# Side-chain swaps in a minibinder against a phenylalanine-tRNA ligase B5 domain

Target sequence: VASPEVRMRWDRPAQVLGMPVSREDARRILLSLGFEERASDGDAVSFGVPSWRVDVSIEEDLVEEIVRTLGYDAIPE

Starting binder, 92 residues: MSLILKFLLNFVNQFKAADTPDESRLFARLLIHFFETLVKSNLKVDFEIAKKLARAAIEISKEKIEKFGDEFKYYKEQLEKALKDVKEKEKQ

Here is the predicted structure of the unmutated complex.
């Protein structure tokens, strides 16, 4: 069975977090979590969802993963 | 204001403004996550602001229960726990 895809607008992570998020950082985070980059159309990108992530089905789910990671990384100990 | 409080304030504002259950869920979950991060951290923050933000999130979650249903009862309970944890952290 082919893995599902979720489309995400590149500007959504920055809009949600409230600070700049580069496409490269967003890509890096999702790839590190097992997502697979698929088609891109300039303003958006689709990612294949790993089979064990039954909780990821919509754009907001991808954005959540990115924002959680960036927010956590930005907070000093 | 510390960065984590700036994130929380931003999430509260967007939680209030959200028009759909999917967007509202996103911000509820981010609020819960970042309050947990704050409580587990050694950061010195303005706990009066943190408590105000937690209370606001709880009030907004009541509105979301009315608009979108019982899924948001769960998030309200988690936000109530977050407020309790912030209060306990403040005492330390």
């Amino acid at each position: 069975v082919a893995s599902p895809e979720v489309r995400m607008r590149w500007d959504r992570p920055a809009q949600v977090l409230g600070m700049p998020v580069s496409r490269e950082d967003a890509r890096r985070i999702l790839l590190s979590l097992g997502f697979e980059e698929r088609a891109s159309d300039g303003d958006a990108v689709s990612f294949g969802v790993p089979s064990w992530r039954v909780d990821v089905s919509i754009e907001e789910d991808l954005v959540e993963e990115i924002v959680r990671t960036l927010g956590y990384d930005a907070i000093p100990e | 204001m510390s960065l984590i409080l700036k994130f929380l304030l931003n999430f509260v504002n967007q939680f209030k403004a959200a028009d759909t259950p999917d967007e509202s869920r996103l911000f509820a979950r981010l609020l819960i996550h970042f309050f947990e991060t704050l409580v587990k951290s050694n950061l010195k923050v303005d706990f009066e602001i943190a408590k105000k933000l937690a209370r606001a999130a709880i009030e907004i979650s009541k509105e979301k229960i009315e608009k979108f249903g019982d899924e948001f009862k769960y998030y309200k309970e988690q936000l109530e726990k977050a407020l309790k944890d912030v209060k306990e952290k403040e005492k330390q």

The target is the B5 domain of the phenylalanine-tRNA ligase beta subunit from Anaeromyxobacter dehalogenans. Its largely helical site combines a nonpolar surface (V16, L17, V67, G71, I75) with charged residues (R12, E60, E64, R68), and faces binder helices 1 and 2.

All structures and outcomes come from comparing computed models, not from measurement. Each trial modifies the reference, the best design so far. Swapped residues belong to the binder, and their contact partners to the target.

Trial 1. H33F and F34H exchange neighbours in helix 2, where H33 rests on target R68 and F34 on R68, G71 and I75. The variant is predicted to behave as a weaker binder. F33 adds Y72, but H34 retains only G71, suggesting that a smaller, polar ring covers this patch poorly.

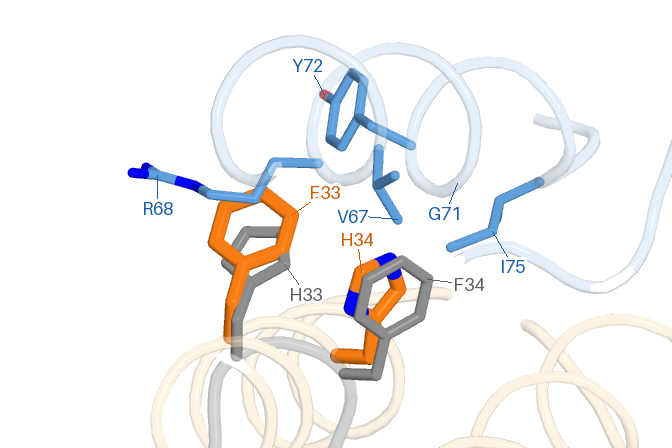
F34H and H33F near target V67, R68, G71, Y72 and I75, with old side chains gray, new ones orange and target residues blue. The close-ups each come from a single predicted structure, whose polar contacts are dashed; only those that persist from model to model count as bonds in the text.

Trial 2. F7L, T37V and E80K alter F7, which lies against target L17, M19 and G71, T37, which grazes Y72 and I75, and the noncontacting E80. The models indicate a probably better binder, which becomes the reference. L7 makes only light contacts, while V37 settles against Y72. Replacing threonine's hydroxyl with a methyl may suit that ring, although no swap is isolated.

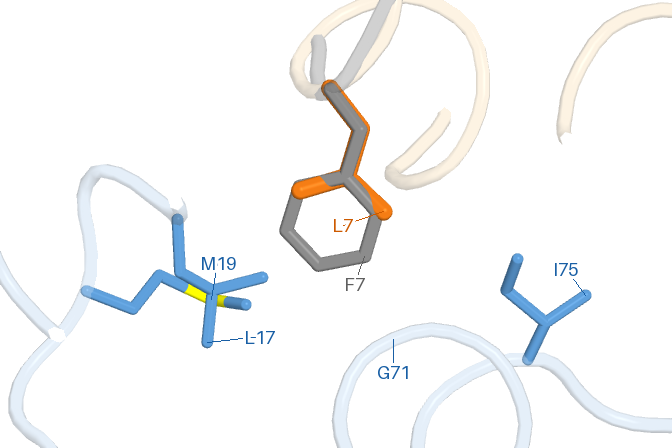
F7L beside target L17, M19, G71 and I75.

Trial 3. F34L, V37N and E63I change the ring over target R68, G71 and I75, the valine on Y72, and a noncontacting helix 3 residue. The predicted binding outlook is strongly negative. N37 reaches Y72 and I75, but L34 has no stable partner, plausibly because leucine lacks the ring's reach.

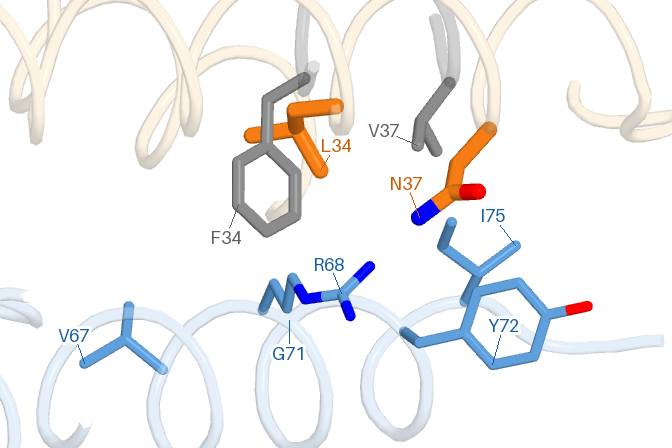
F34L and V37N beside target V67, R68, G71, Y72 and I75.

Trial 4. L3F, L26S and F27M replace L3 on target A74, L26 on V16, E60 and E64, and F27 on V16. The variant is modelled as a severely compromised binder, with no reliable placement on the target. Serine may leave a gap where L26 lay, but the cause is unresolved.

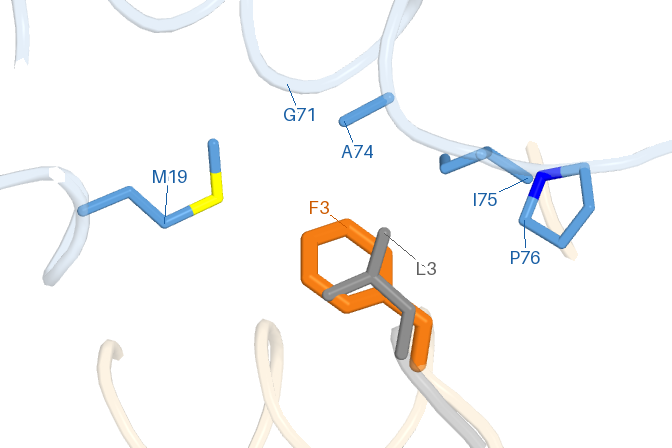
L3F beside target M19, G71, A74, I75 and P76.

Trial 5. R29K and E36D preserve charge in helix 2, where R29 forms a salt bridge with target E64 and E36 has no stable partner. The change is probably neutral for predicted binding, and is not kept. K29 maintains the bridge and packing, so either positive side chain appears adequate.

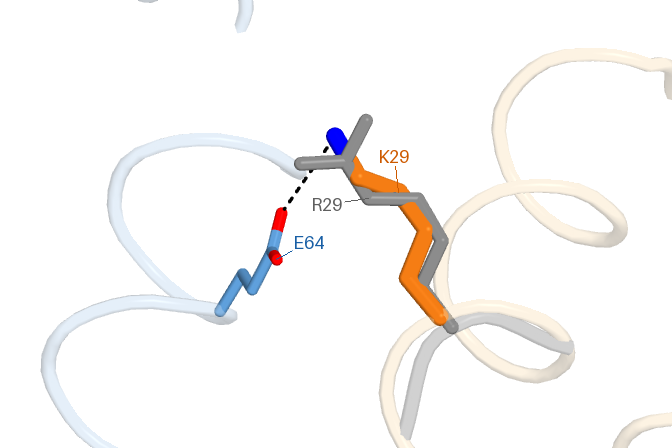
R29K beside target E64.

Trial 6. F11M, Q14V and L30R affect two residues resting on target V67, along with Q14, which hydrogen-bonds to the backbone of Q15 and V16. The computed binding outlook is much poorer. No dependable pose emerges. Valine cannot make those side-chain bonds, and arginine may bring charge onto a nonpolar surface.

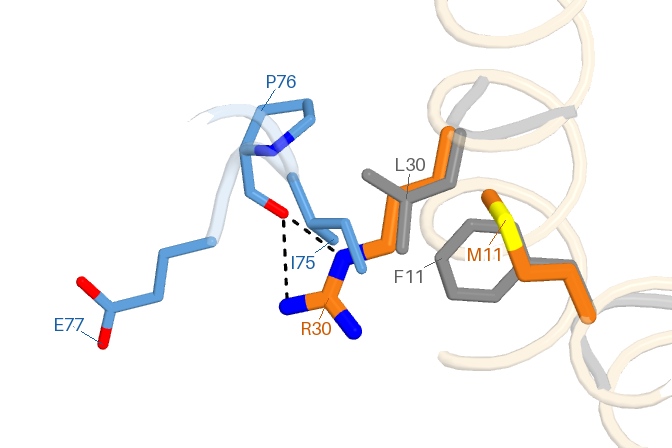
L30R and F11M with target I75, P76 and E77, the old binder overlaid on the new pose.

Trial 7. S2P, K52E and I60V change one loop residue and two in helix 3, none in steady contact with the target. The variant is predicted to bind like the reference, which stays. The new residues also lack partners, which may explain the tolerance despite small contact shifts elsewhere.

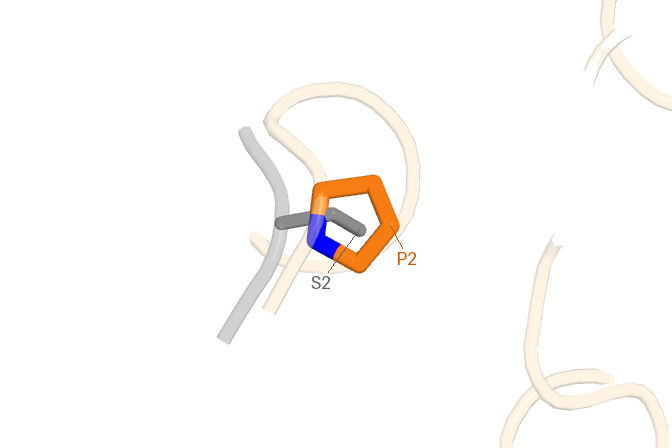
S2P, with no target residue near enough to draw.

Trial 8. I4W, L30E and H33W replace residues lying against target I75, V67 and R68, respectively. The prediction is for a far worse binder. Its placement is uncertain, so new contacts cannot be read. Burying glutamate beside V67 could be costly, as could accommodating two bulky tryptophans.

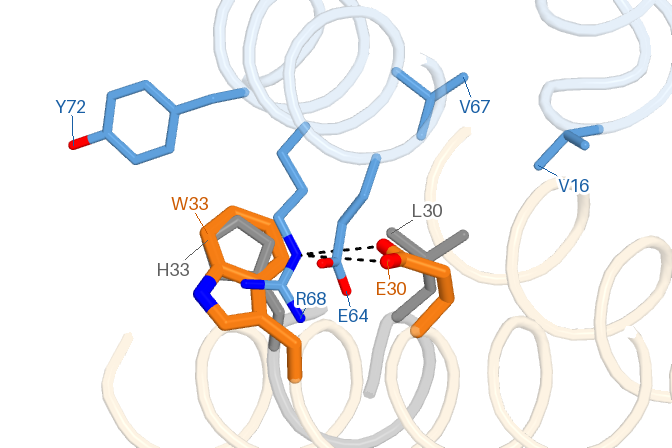
L30E and H33W beside target V16, E64, V67, R68 and Y72.

Trial 9. H33F, F34Y and E77D alter H33 on target R68, F34 on R68, G71 and I75, and a noncontacting helix 4 residue. The predicted binding outlook is positive, and all three swaps enter the reference. Both rings retain their packing, and Y34 adds hydrogen bonding to the backbone of V67, R68, G71 and Y72. Either that hydroxyl or the less polar ring at 33 could contribute.

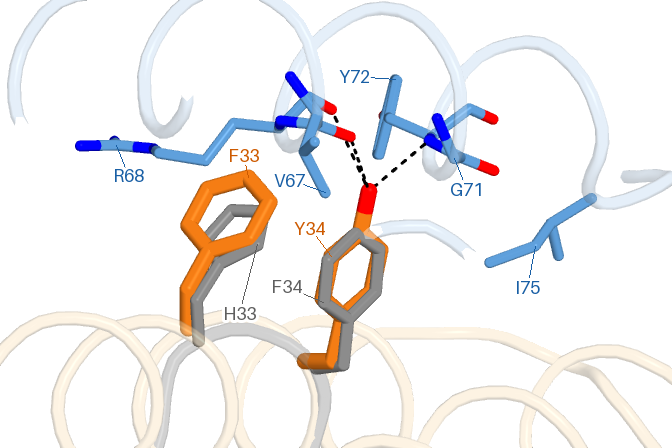
F34Y and H33F beside target V67, R68, G71, Y72 and I75.

Trial 10. Q14E and Y34F change two hydrogen-bond donors to the target backbone, Q14 at Q15 and V16, and Y34 around G71. The variant is modelled as an equivalent binder and is not adopted. E14 loses steady contact, while F34 keeps only the packing. These hydrogen bonds apparently add little overall, unless the swaps offset each other.

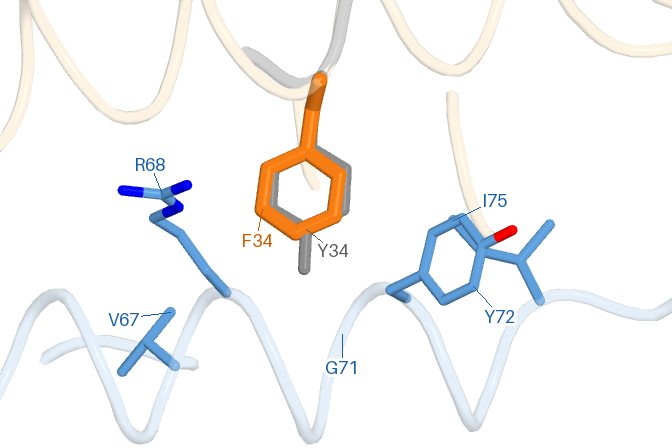
Y34F beside target V67, R68, G71, Y72 and I75.

Trial 11. L3I, L26Y and Y34N replace L3 on target A74, L26 on V16, E60 and E64, and the ring over G71. This is probably a much worse binder by prediction, and no trustworthy pose is found. Tyrosine may crowd position 26, while asparagine offers little of a ring's packing surface.

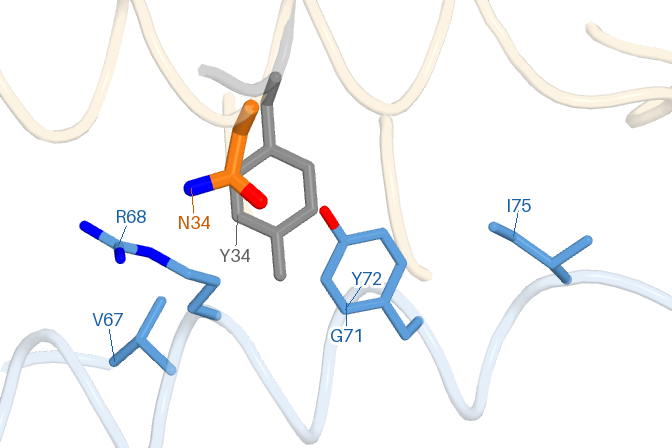
Y34N beside target V67, R68, G71, Y72 and I75.

Trial 12. N10F, Q14I and E23W replace polar contacts: N10 and Q14 bond to the target backbone from Q15 to L17, and E23 pairs with R12. The computed binding outlook is sharply negative. The binder cannot be placed reliably, perhaps because the hydrophobic replacements cannot reproduce these directional interactions.

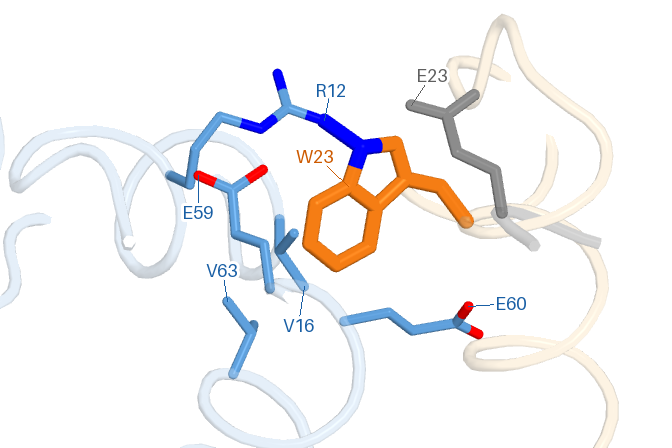
E23W beside target R12, V16, E59, E60 and V63.

Trial 13. L7W, L26Y and L43F enlarge three leucines. L7 brushes target L17, M19, G71 and I75, L26 meets V16, E60 and E64, and loop residue L43 touches I75. The variant is predicted to be a greatly weakened binder. Its pose is unresolved, with crowding a plausible cause.

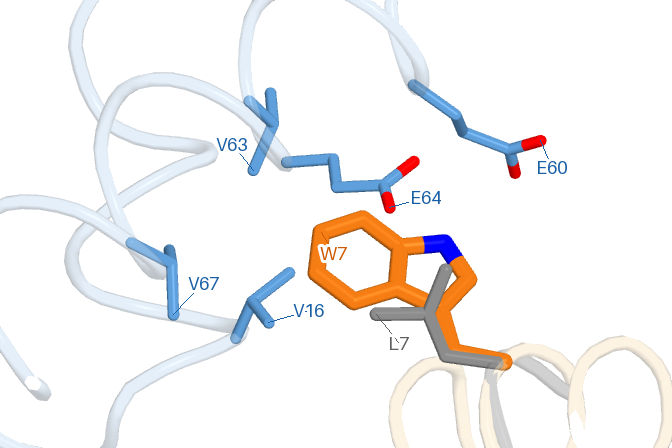
L7W with target V16, E60, V63, E64 and V67, the old binder overlaid on the new pose.

Trial 14. L7V, F11L and F33W alter the lightly engaged L7, F11 on target V16 and V67, and F33 on R68. The models point to a far worse binder. V7 meets L17, and W33 adds Y72 and a bond to the R68 backbone, but L11 only skims V16. Binder E23 also loses its bridge to R12. Smaller side chains may leave helix 1 poorly seated.

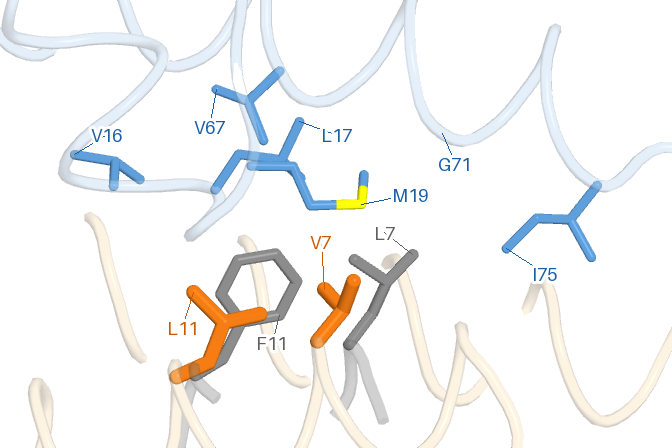
L7V and F11L beside target V16, L17, M19, V67, G71 and I75.

Trial 15. I4M, E23H and R29N change I4 on target I75 and the salt-bridge partners of R12 and E64. The predicted binding outlook is very unfavourable. M4 retains I75, H23 hydrogen-bonds to E60, and N29 scarcely reaches E64. Losing both charge pairs probably outweighs the packing gained elsewhere.

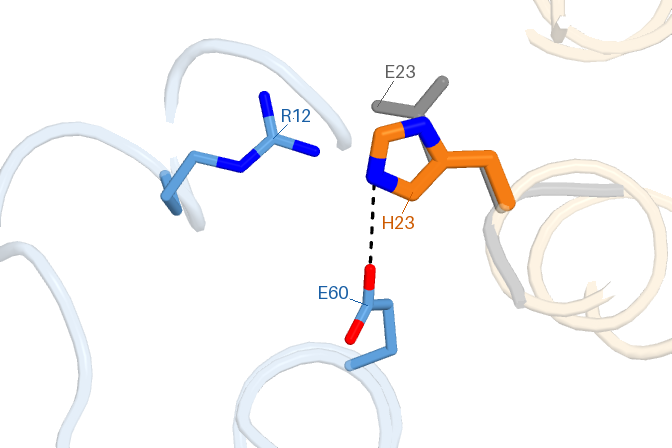
E23H beside target R12 and E60.

Trial 16. Y34F and S41G alter the tyrosine bonded to the target backbone around G71 and a noncontacting loop serine. The variant is predicted to behave as an improved binder and becomes the reference. F34 still covers R68, G71 and I75, and G41 has no stable partner, so contacts do not explain the gain. Glycine may ease the loop's geometry.

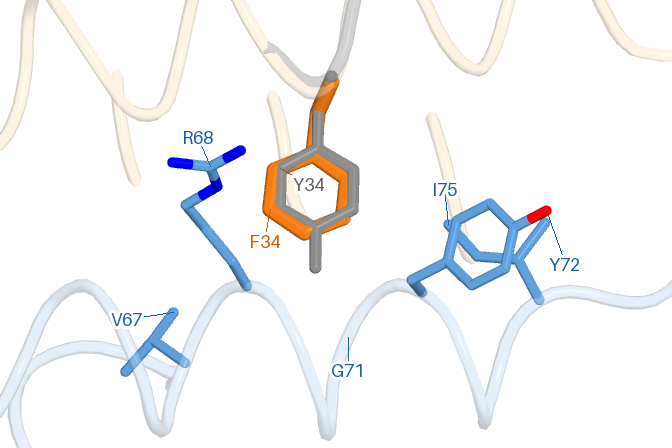
Y34F beside target V67, R68, G71, Y72 and I75.

Trial 17. E23D, L30V and F33D shorten E23, paired with target R12, L30 on V67 and R68, and F33 on R68. The expected result is a much poorer binder. D23 keeps its bridge and D33 forms one with R68, but D33 also approaches the like-charged E64, and V30 only grazes E64 and V67. The added charge pair seemingly cannot offset repulsion and looser packing.

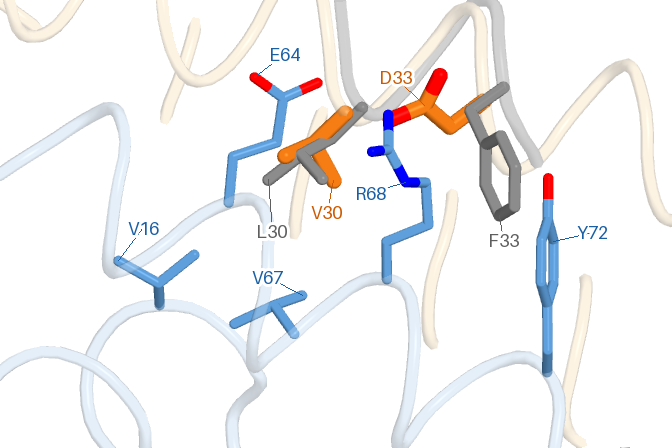
F33D and L30V beside target V16, E64, V67, R68 and Y72.

The best design comes from trial 16 and carries F7L, H33F, T37V, S41G, E77D and E80K. It is predicted to bind far better than the start, with a confidently modelled interface.

Final sequence: MSLILKLLLNFVNQFKAADTPDESRLFARLLIFFFEVLVKGNLKVDFEIAKKLARAAIEISKEKIEKFGDEFKYYKDQLKKALKDVKEKEKQ

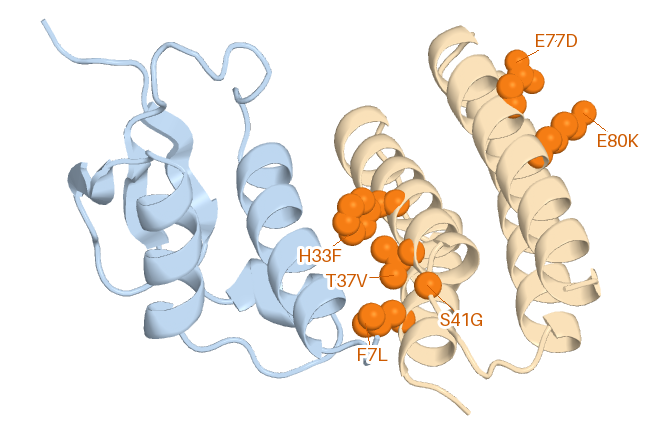
The final complex, with the target pale blue, the binder pale orange and side chains that differ from the start as orange spheres.

The predictions favour a closely fitted hydrophobic face. Binder position 34 suits phenylalanine or tyrosine over target R68, G71 and I75, with the hydroxyl dispensable. Binder F11, L26 and L30 cover the surface around target V16 and V67, F33 lies on R68, and V37 meets Y72. Aliphatic residues at binder positions 3, 4, 7 and 43 surround target I75.

Around this face, the favoured designs keep an acid at 23 for target R12, arginine or lysine at 29 for E64, and N10 bonded to the target backbone. The bonds from binder Q14 appear less necessary. Because every trial combines swaps, these preferences remain inferences. The predictions argue against nonaromatic or small polar residues at 34, shrinking 11, 26 or 30, placing charge at 30, crowding 26 with a ring, and removing both salt bridges together.